Nanobody substitutions against a cyanobacterial DNA polymerase subunit beta

The target, DNA polymerase subunit beta from Cyanophyceae (possibly one domain of it): MAIALQLEPKLLSRLSTQTATERSSLEAALVNFCQRWQIEEFYLFGSVLRDDFRSDSDIDVMVKFLPHARWGFEIVDIQEELEQLFGRKVDLLTKASIEGSHNWIRRKEILGTARLLYVSG

The starting nanobody binder, numbered sequentially like the target: QVQLVESGGGLVQAGGTLKLSCAASGSIISDSRLAWYRQAPGKQRELVASIDYNGLPLYADSVKGRFTISKDNAENTLYLRMNSLKPEDTAVYYCKALYVSRGVATPYWGQGTQVTVSS

Here is the predicted structure of the unmutated complex.
Amino acid sequence: MAIALQLEPKLLSRLSTQTATERSSLEAALVNFCQRWQIEEFYLFGSVLRDDFRSDSDIDVMVKFLPHARWGFEIVDIQEELEQLFGRKVDLLTKASIEGSHNWIRRKEILGTARLLYVSG
Amino acid sequence: QVQLVESGGGLVQAGGTLKLSCAASGSIISDSRLAWYRQAPGKQRELVASIDYNGLPLYADSVKGRFTISKDNAENTLYLRMNSLKPEDTAVYYCKALYVSRGVATPYWGQGTQVTVSS
């Protein structure tokens, strides 16, 4: 069972370049995206969650893929699709790469503050 | 209207080198995620290499170590240097830019340049 996104109005306005009437369309598109790319967990982190987010800020995304997913170079297609979905530059990281990072400060900050938006059932 | 124009393709012997260029008609390279794709006869188009906004490259396993993607923001041009070419590299090579501006991400494709590698 996939848990549907529940986007706060502030977060929705940051993730969409469209009017508020498209809220359910964005949430459905994100669920469809996560299912197609075998994503187990989808998170936001960084400035999109804070008050210093600007109109020109990138969207920071962290994902955990299902164990059987075999995405190497396809990550490029995933990044591009997210950029088309959000209309903003996207920094996409895997949870595994963050957990394995030797940059202790960044790892602790990201994992401690990331906001879960989608989890597969 | 933005156009991407590839050049530098041609016929080359196996083991040879080619350098492809992709010139953009607008100043879009610095704000684009960029890539080279190729399509061999009877096959689907496949991603060969990409380069992000900061110049960080990624490569398909089939070309890693032989191909180098690069860009020049000032010249508004994307490049692919192809070394140690093999007959299986024969394809039409396409550049792609996903240009992100003002809340929209817009894909642009070149028309392609033929690369033929003879054995």

Every structure and binding effect described here is a computed prediction, not a measurement.

1. The binder's S50 and Y53, in CDR2, touch target V76 and E83/K89 respectively, and its L98, in CDR3, lies against target E80 and Q84. Could S to V at position 50, Y to F at position 53 and L to F at position 98 boost affinity? Prediction: Yes, they likely do, and this variant becomes the incumbent, the best design so far. V50 adds target F73, F98 adds E83, and binder R33 gains a salt bridge to E80. Broader nonpolar contact may outweigh the loss of Y53's hydrogen bond to E83 and binder D31's salt bridge to K89, though no substitution is isolated.

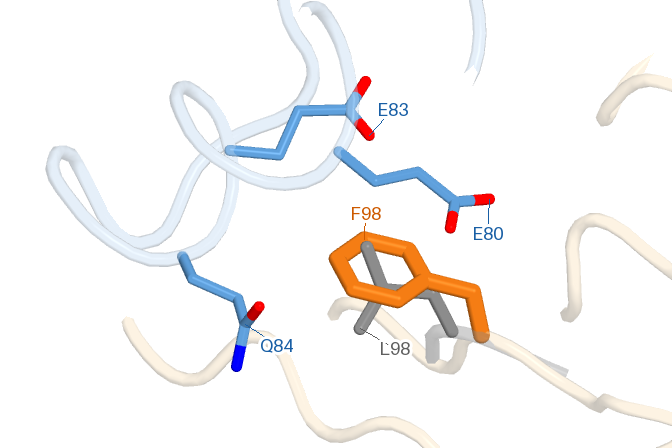
L to F at position 98, with the old side chain gray, the new one orange, and target E80, E83 and Q84 blue. The close-ups each come from a single predicted structure, whose polar contacts are dashed; the text counts only contacts that most of the models share.

2. Binder R33, in CDR1, forms salt bridges with target E80 and E83, while G103, in CDR3, grazes target T17 and G87. Tell me if R to H at position 33 with G to T at position 103 compromises binding. Prediction: Yes, severely. No reliable bound arrangement emerges. Histidine, shorter and mostly uncharged, probably cannot replace the salt bridges.

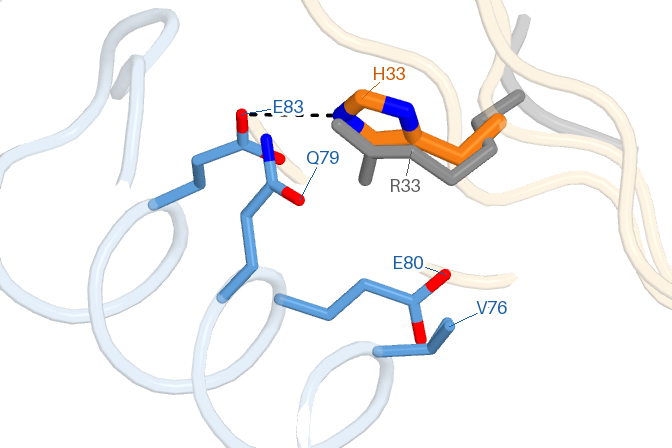
R to H at position 33, with target V76, Q79, E80 and E83.

3. Is R to Y at position 33 alone, replacing the binder's link to target E80 and E83, deleterious to binding? Prediction: Yes, strongly. The model cannot place this binder with confidence. Tyrosine offers bulk and a hydroxyl but no charge, suggesting that the two glutamates need a positive partner.

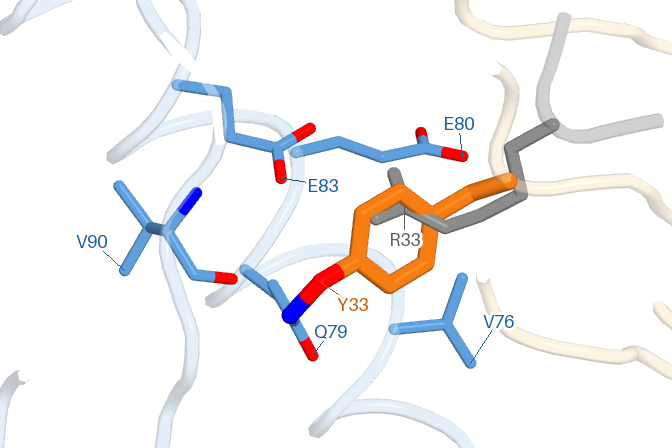
R to Y at position 33, with target Q79, E80, E83 and neighbors.

4. Binder G103 only brushes target T17 and G87. True or false: with G to P at position 103, the binder holds less tightly than the incumbent. Prediction: False; it binds more tightly and becomes the incumbent. Proline makes equally light contact, but binder R102 now rests against target R88, despite their like charges, and hydrogen-bonds to the S55 backbone. Proline may stiffen CDR3 in a helpful shape.

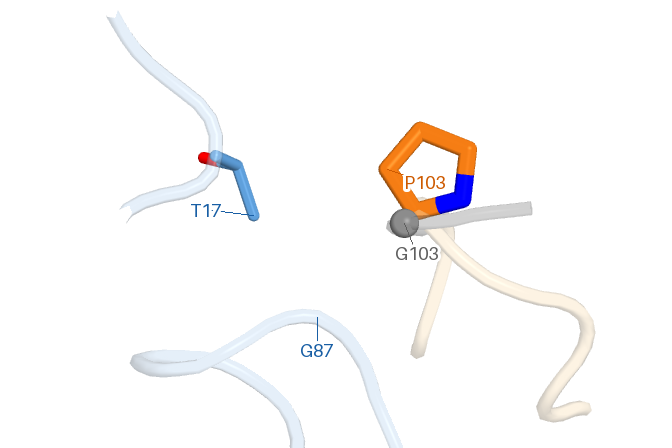
G to P at position 103, with target T17 and G87.

5. Binder R33 pairs with target E80 and E83, and P107, in CDR3, sits against Q84. Could R to G at position 33 with P to T at position 107 boost affinity? Prediction: No, binding likely falls sharply. The complex becomes uncertain. Glycine leaves nothing to meet the glutamates, which could be explanation enough.

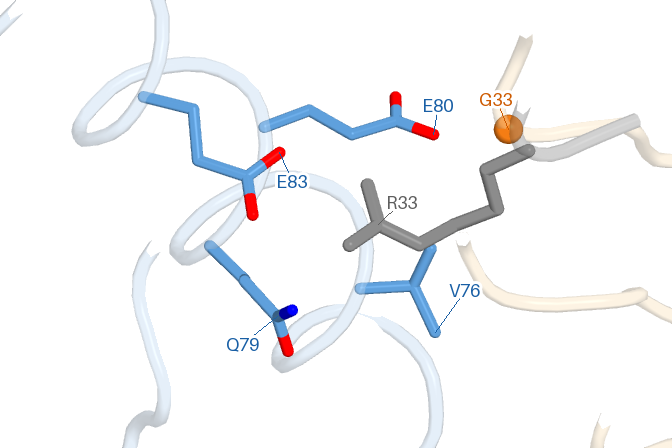
R to G at position 33, with target V76, Q79, E80 and E83.

6. Binder P103 skims target T17 and G87, and P107 contacts Q84. Tell me if P to Y at position 103 with P to N at position 107 compromises binding. Prediction: Yes, badly. Both new residues make only faint contact, and binder R102 lets go of target S55 and no longer nestles against R88. Removing two prolines plausibly loosens the loop.

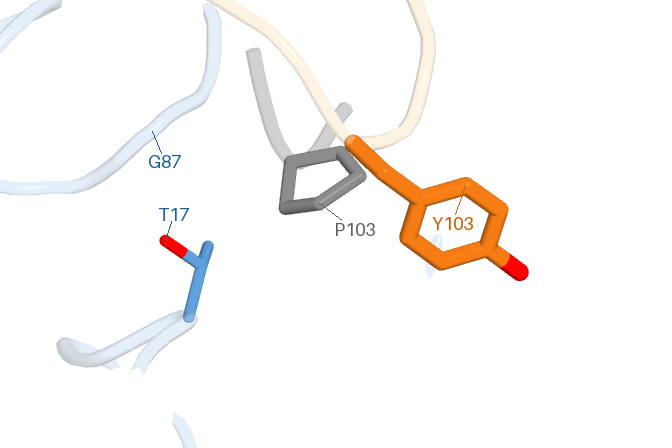
P to Y at position 103, with target T17 and G87.

7. Binder R33 pairs with the target's glutamates, F53 leans on K89, and F98 covers E80, E83 and Q84. Is combining R to Q at position 33, F to I at position 53 and F to V at position 98 deleterious? Prediction: Yes, highly. No dependable docking results. A charge and two aromatic rings vanish together, so the blame cannot be divided.

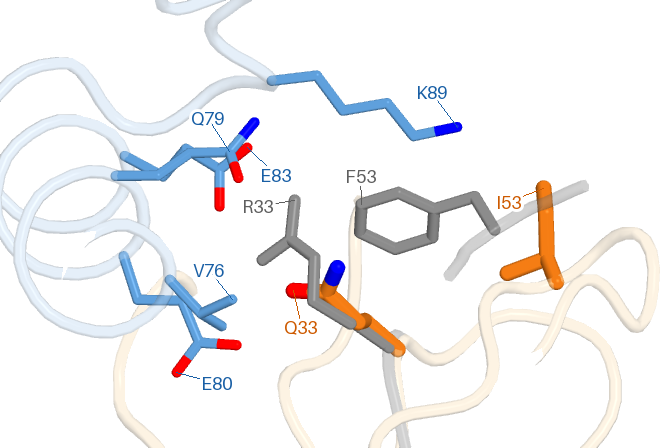
R to Q at position 33 and F to I at position 53, overlaid on the incumbent's pose, with target E80, E83, K89 and neighbors.

8. In the binder's CDR3, F98 covers target E80, E83 and Q84, and V100 meets R88 and K89. True or false: F to M at position 98 with V to L at position 100 loosens binding. Prediction: True, it binds less tightly. M98 loses E83, L100 trades R88 for E83, and binder R102 leaves S55 and R88 for a salt bridge with target D58. The new nonpolar shapes appear to seat the loop less well.

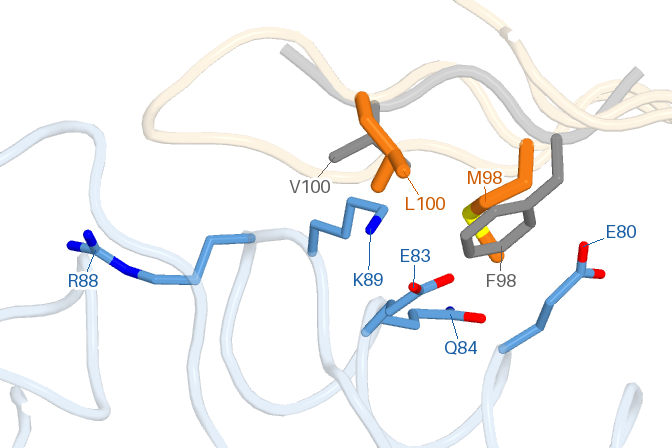
F to M at position 98 and V to L at position 100, with target E80, E83, Q84, R88 and K89.

9. Binder Y59, in CDR2, grazes target F73; F98 lies on the E80–Q84 helix; and A105, in CDR3, touches E83 and G87. Could Y to F at position 59, F to Y at position 98 and A to L at position 105 boost affinity? Prediction: No, binding likely drops steeply. The binder's placement becomes unreliable. The added hydroxyl or the larger leucine may crowd the helix.

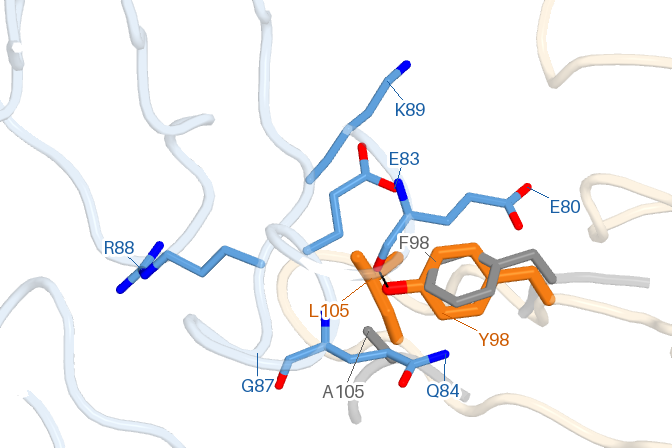
F to Y at position 98 and A to L at position 105, with target E80, E83, Q84, G87 and neighbors.

10. Binder L58, in CDR2, rests on target F73. Tell me if L to F at position 58 compromises binding. Prediction: No, binding is about the same, and the incumbent stays. The new ring only skims F73, so the extra bulk seems to buy nothing.

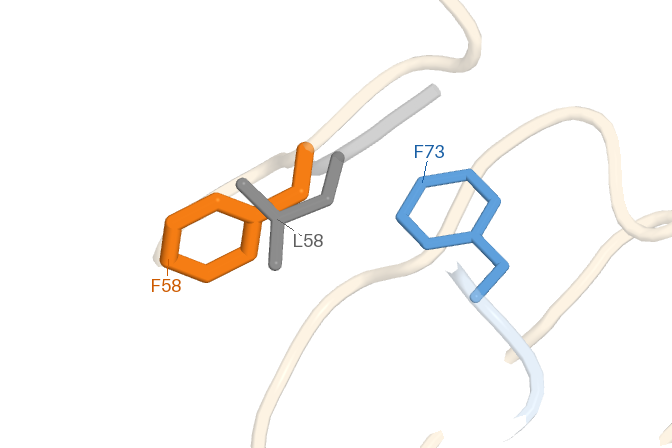
L to F at position 58, with target F73.

11. Binder F98 contacts target E80, E83 and Q84, and A105 contacts E83 and G87. Is F to R at position 98 with A to I at position 105 deleterious? Prediction: Yes, severely. No convincing complex forms in the model. Despite the acidic surroundings, arginine may be a poor stand-in for the ring, or isoleucine may be too bulky.

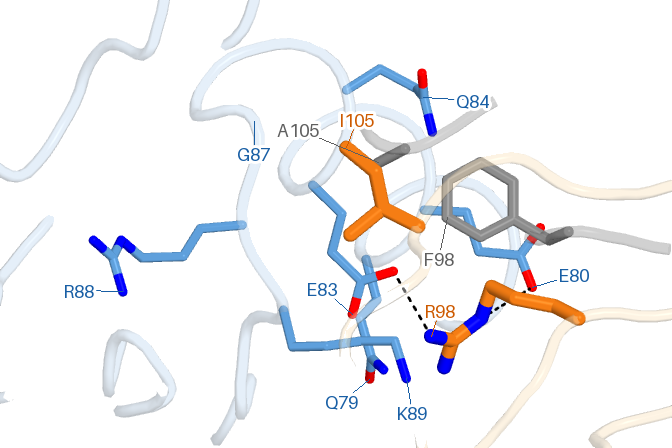
F to R at position 98 and A to I at position 105, with target E80, E83, Q84, G87 and neighbors.

12. Binder R33 and F98 share target E80 and E83, while R102 reaches S55 and R88. True or false: R to T at position 33, F to N at position 98 and R to N at position 102 together weaken binding. Prediction: True, by a wide margin. The binding position is unresolved. Small neutral side chains presumably supply neither the charge nor the reach of those they replace.

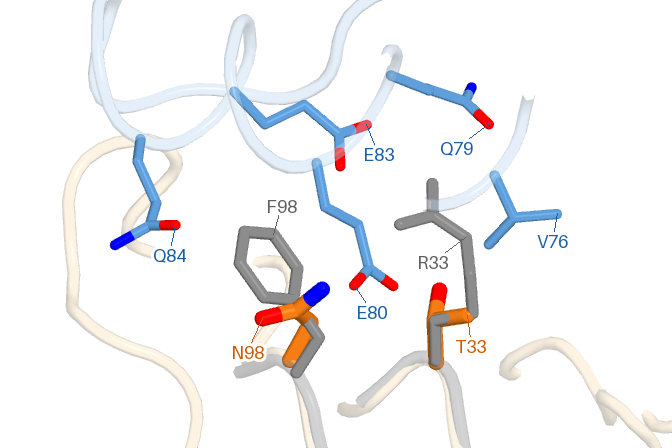
R to T at position 33 and F to N at position 98, overlaid on the incumbent's pose, with target E80, E83, Q84 and neighbors.

13. Binder F98 lies across target E80, E83 and Q84. Could F to Y at position 98 alone boost affinity? Prediction: No, it likely cuts binding drastically. One added hydroxyl leaves the model without a trustworthy complex. The site may favor a wholly nonpolar ring against the carbon portions of these polar side chains.

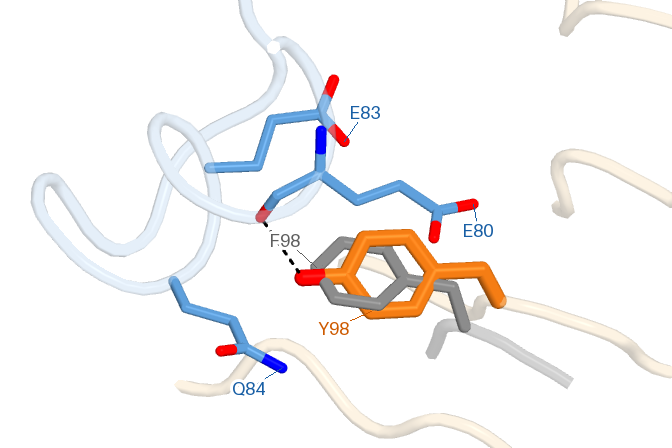
F to Y at position 98, with target E80, E83 and Q84.

14. Binder R33 engages target E80 and E83, L58 touches F73, and R102 meets S55 and R88. Tell me if R to L at position 33, L to I at position 58 and R to G at position 102 compromise binding. Prediction: Yes, heavily. The binder finds no well-defined seat. Losing the charge at position 33 could suffice, which obscures the other two effects.

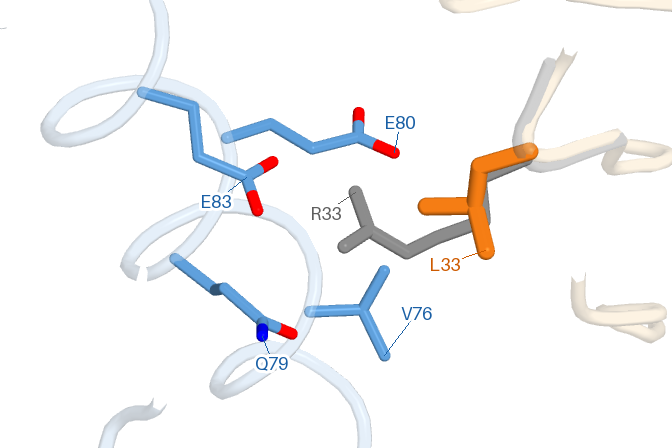
R to L at position 33, overlaid on the incumbent's pose, with target V76, Q79, E80 and E83.

15. Binder F98 spans target E80, E83 and Q84, and A105 sits by E83 and G87. Is F to Y at position 98 with A to V at position 105 deleterious? Prediction: Yes, strongly. Y98 hydrogen-bonds to E83 and Q84, and V105 moves to R88, but binder V100 loses R88 and K89, and R102 trades target S55 for D58. Satisfying the hydroxyl may come at the cost of the loop's fit.

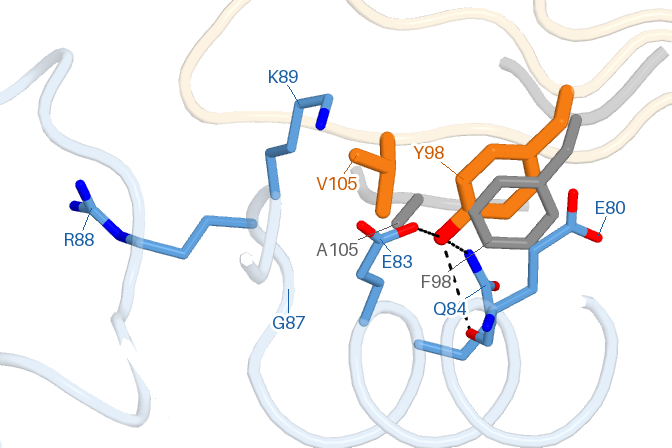
F to Y at position 98 and A to V at position 105, with target E80, E83, Q84, G87, R88 and K89.

16. Binder Y59 grazes target F73, and Y99, in CDR3, has no lasting target contact. True or false: Y to R at position 59 with Y to R at position 99 loosens binding. Prediction: False; the variant binds more tightly and becomes the incumbent. Neither arginine adds a contact, though binder A105 gains target Q84. The contacts hardly explain the gain; extra positive charge may suit the acidic target helix.

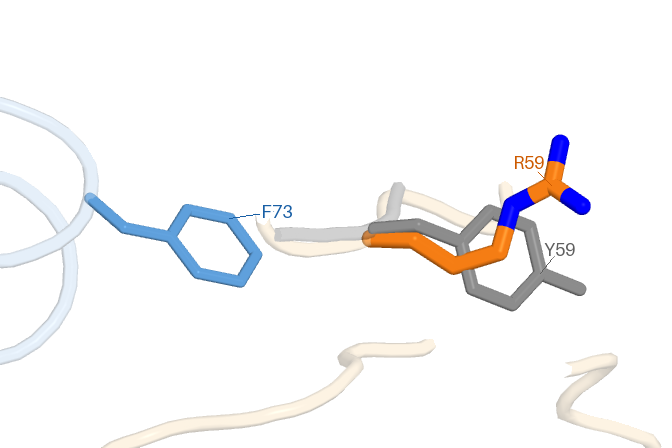
Y to R at position 59, with target F73.

17. Binder F98 still covers target E80, E83 and Q84. Could F to V at position 98 boost affinity? Prediction: No, binding likely suffers greatly. No credible bound position remains. Valine is nonpolar but probably too short to span these residues.

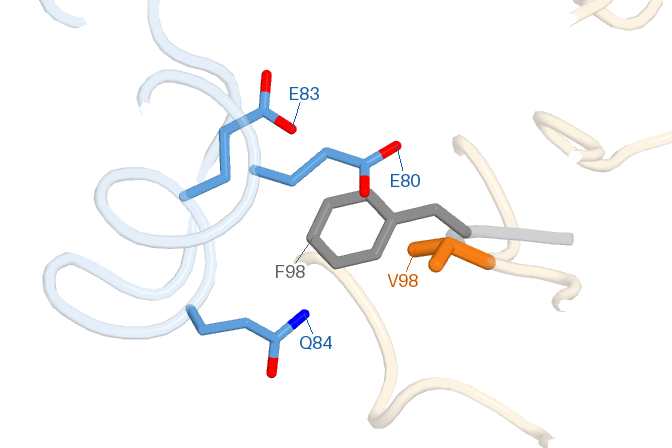
F to V at position 98, with target E80, E83 and Q84.

18. Binder V50 touches target F73 and V76, F53 touches K89, and P103 touches T17. Tell me if V to S at position 50, F to Y at position 53 and P to G at position 103 compromise binding. Prediction: Yes, severely. Although all three are starting residues, the model no longer settles on a complex. Nonpolar contact and loop stiffness may matter jointly in this background.

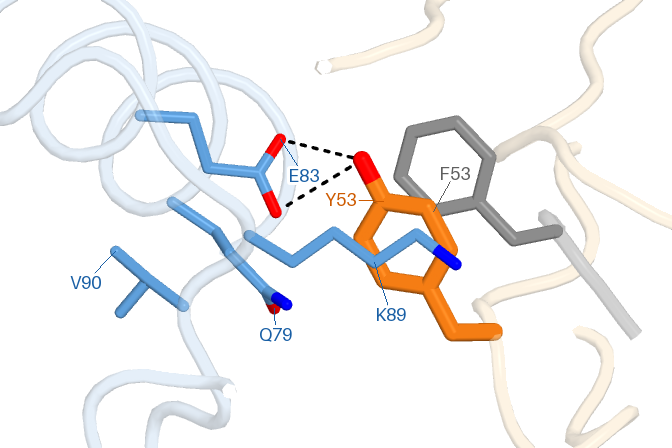
F to Y at position 53, with target Q79, E83, K89 and V90.

19. Binder R33 pairs with target E80 and E83, V50 meets F73 and V76, and R59 skims F73. Is combining R to K at position 33, V to I at position 50 and R to K at position 59 deleterious? Prediction: Yes, markedly. K33 keeps both salt bridges and K59 still skims F73, but I50 loses V76 and the binder shifts. Preserving charge is apparently not enough; side-chain shape probably counts too.

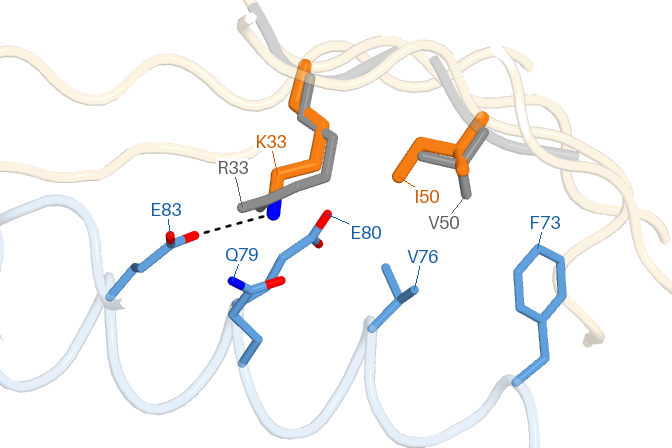
R to K at position 33 and V to I at position 50, with target F73, V76, Q79, E80 and E83.

The best design comes from trial 16 and carries the substitutions of trials 1, 4 and 16. It has a confidently modelled interface and is predicted to bind far better than the starting nanobody.

Its sequence: QVQLVESGGGLVQAGGTLKLSCAASGSIISDSRLAWYRQAPGKQRELVAVIDFNGLPLRADSVKGRFTISKDNAENTLYLRMNSLKPEDTAVYYCKAFRVSRPVATPYWGQGTQVTVSS

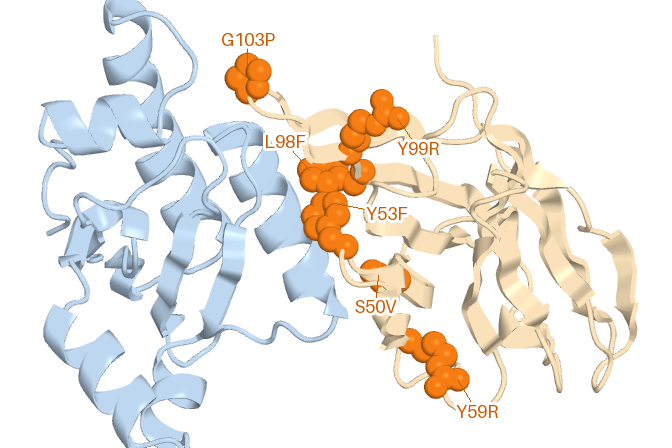
The final complex, with the target pale blue, the binder pale orange, and side chains that differ from the start as orange spheres.

What does this target want from a binder? The predictions favor positive charge facing its helical E80 and E83, supplied by binder R33 and, for E80, K96. Beside them they favor phenylalanine at position 98, lying across E80, E83 and Q84. Target F73 and V76 suit a nonpolar patch, formed by binder L47, V50, L58 and A60, while binder Y37 hydrogen-bonds to nearby D77.

At the target's loops, the favored binder has F53 and V100 against K89, R102 reaching S55 and R88, and proline at position 103. Compact A105 and P107 sit against target Q84. Arginines at positions 59 and 99 help as a pair, with little direct contact.

The predictions argue most clearly against removing the charge at position 33 and against tyrosine or valine at position 98. Enlarging residues 100 or 105, or changing V50 or either proline, also looks unfavorable, though these were tried only in combinations.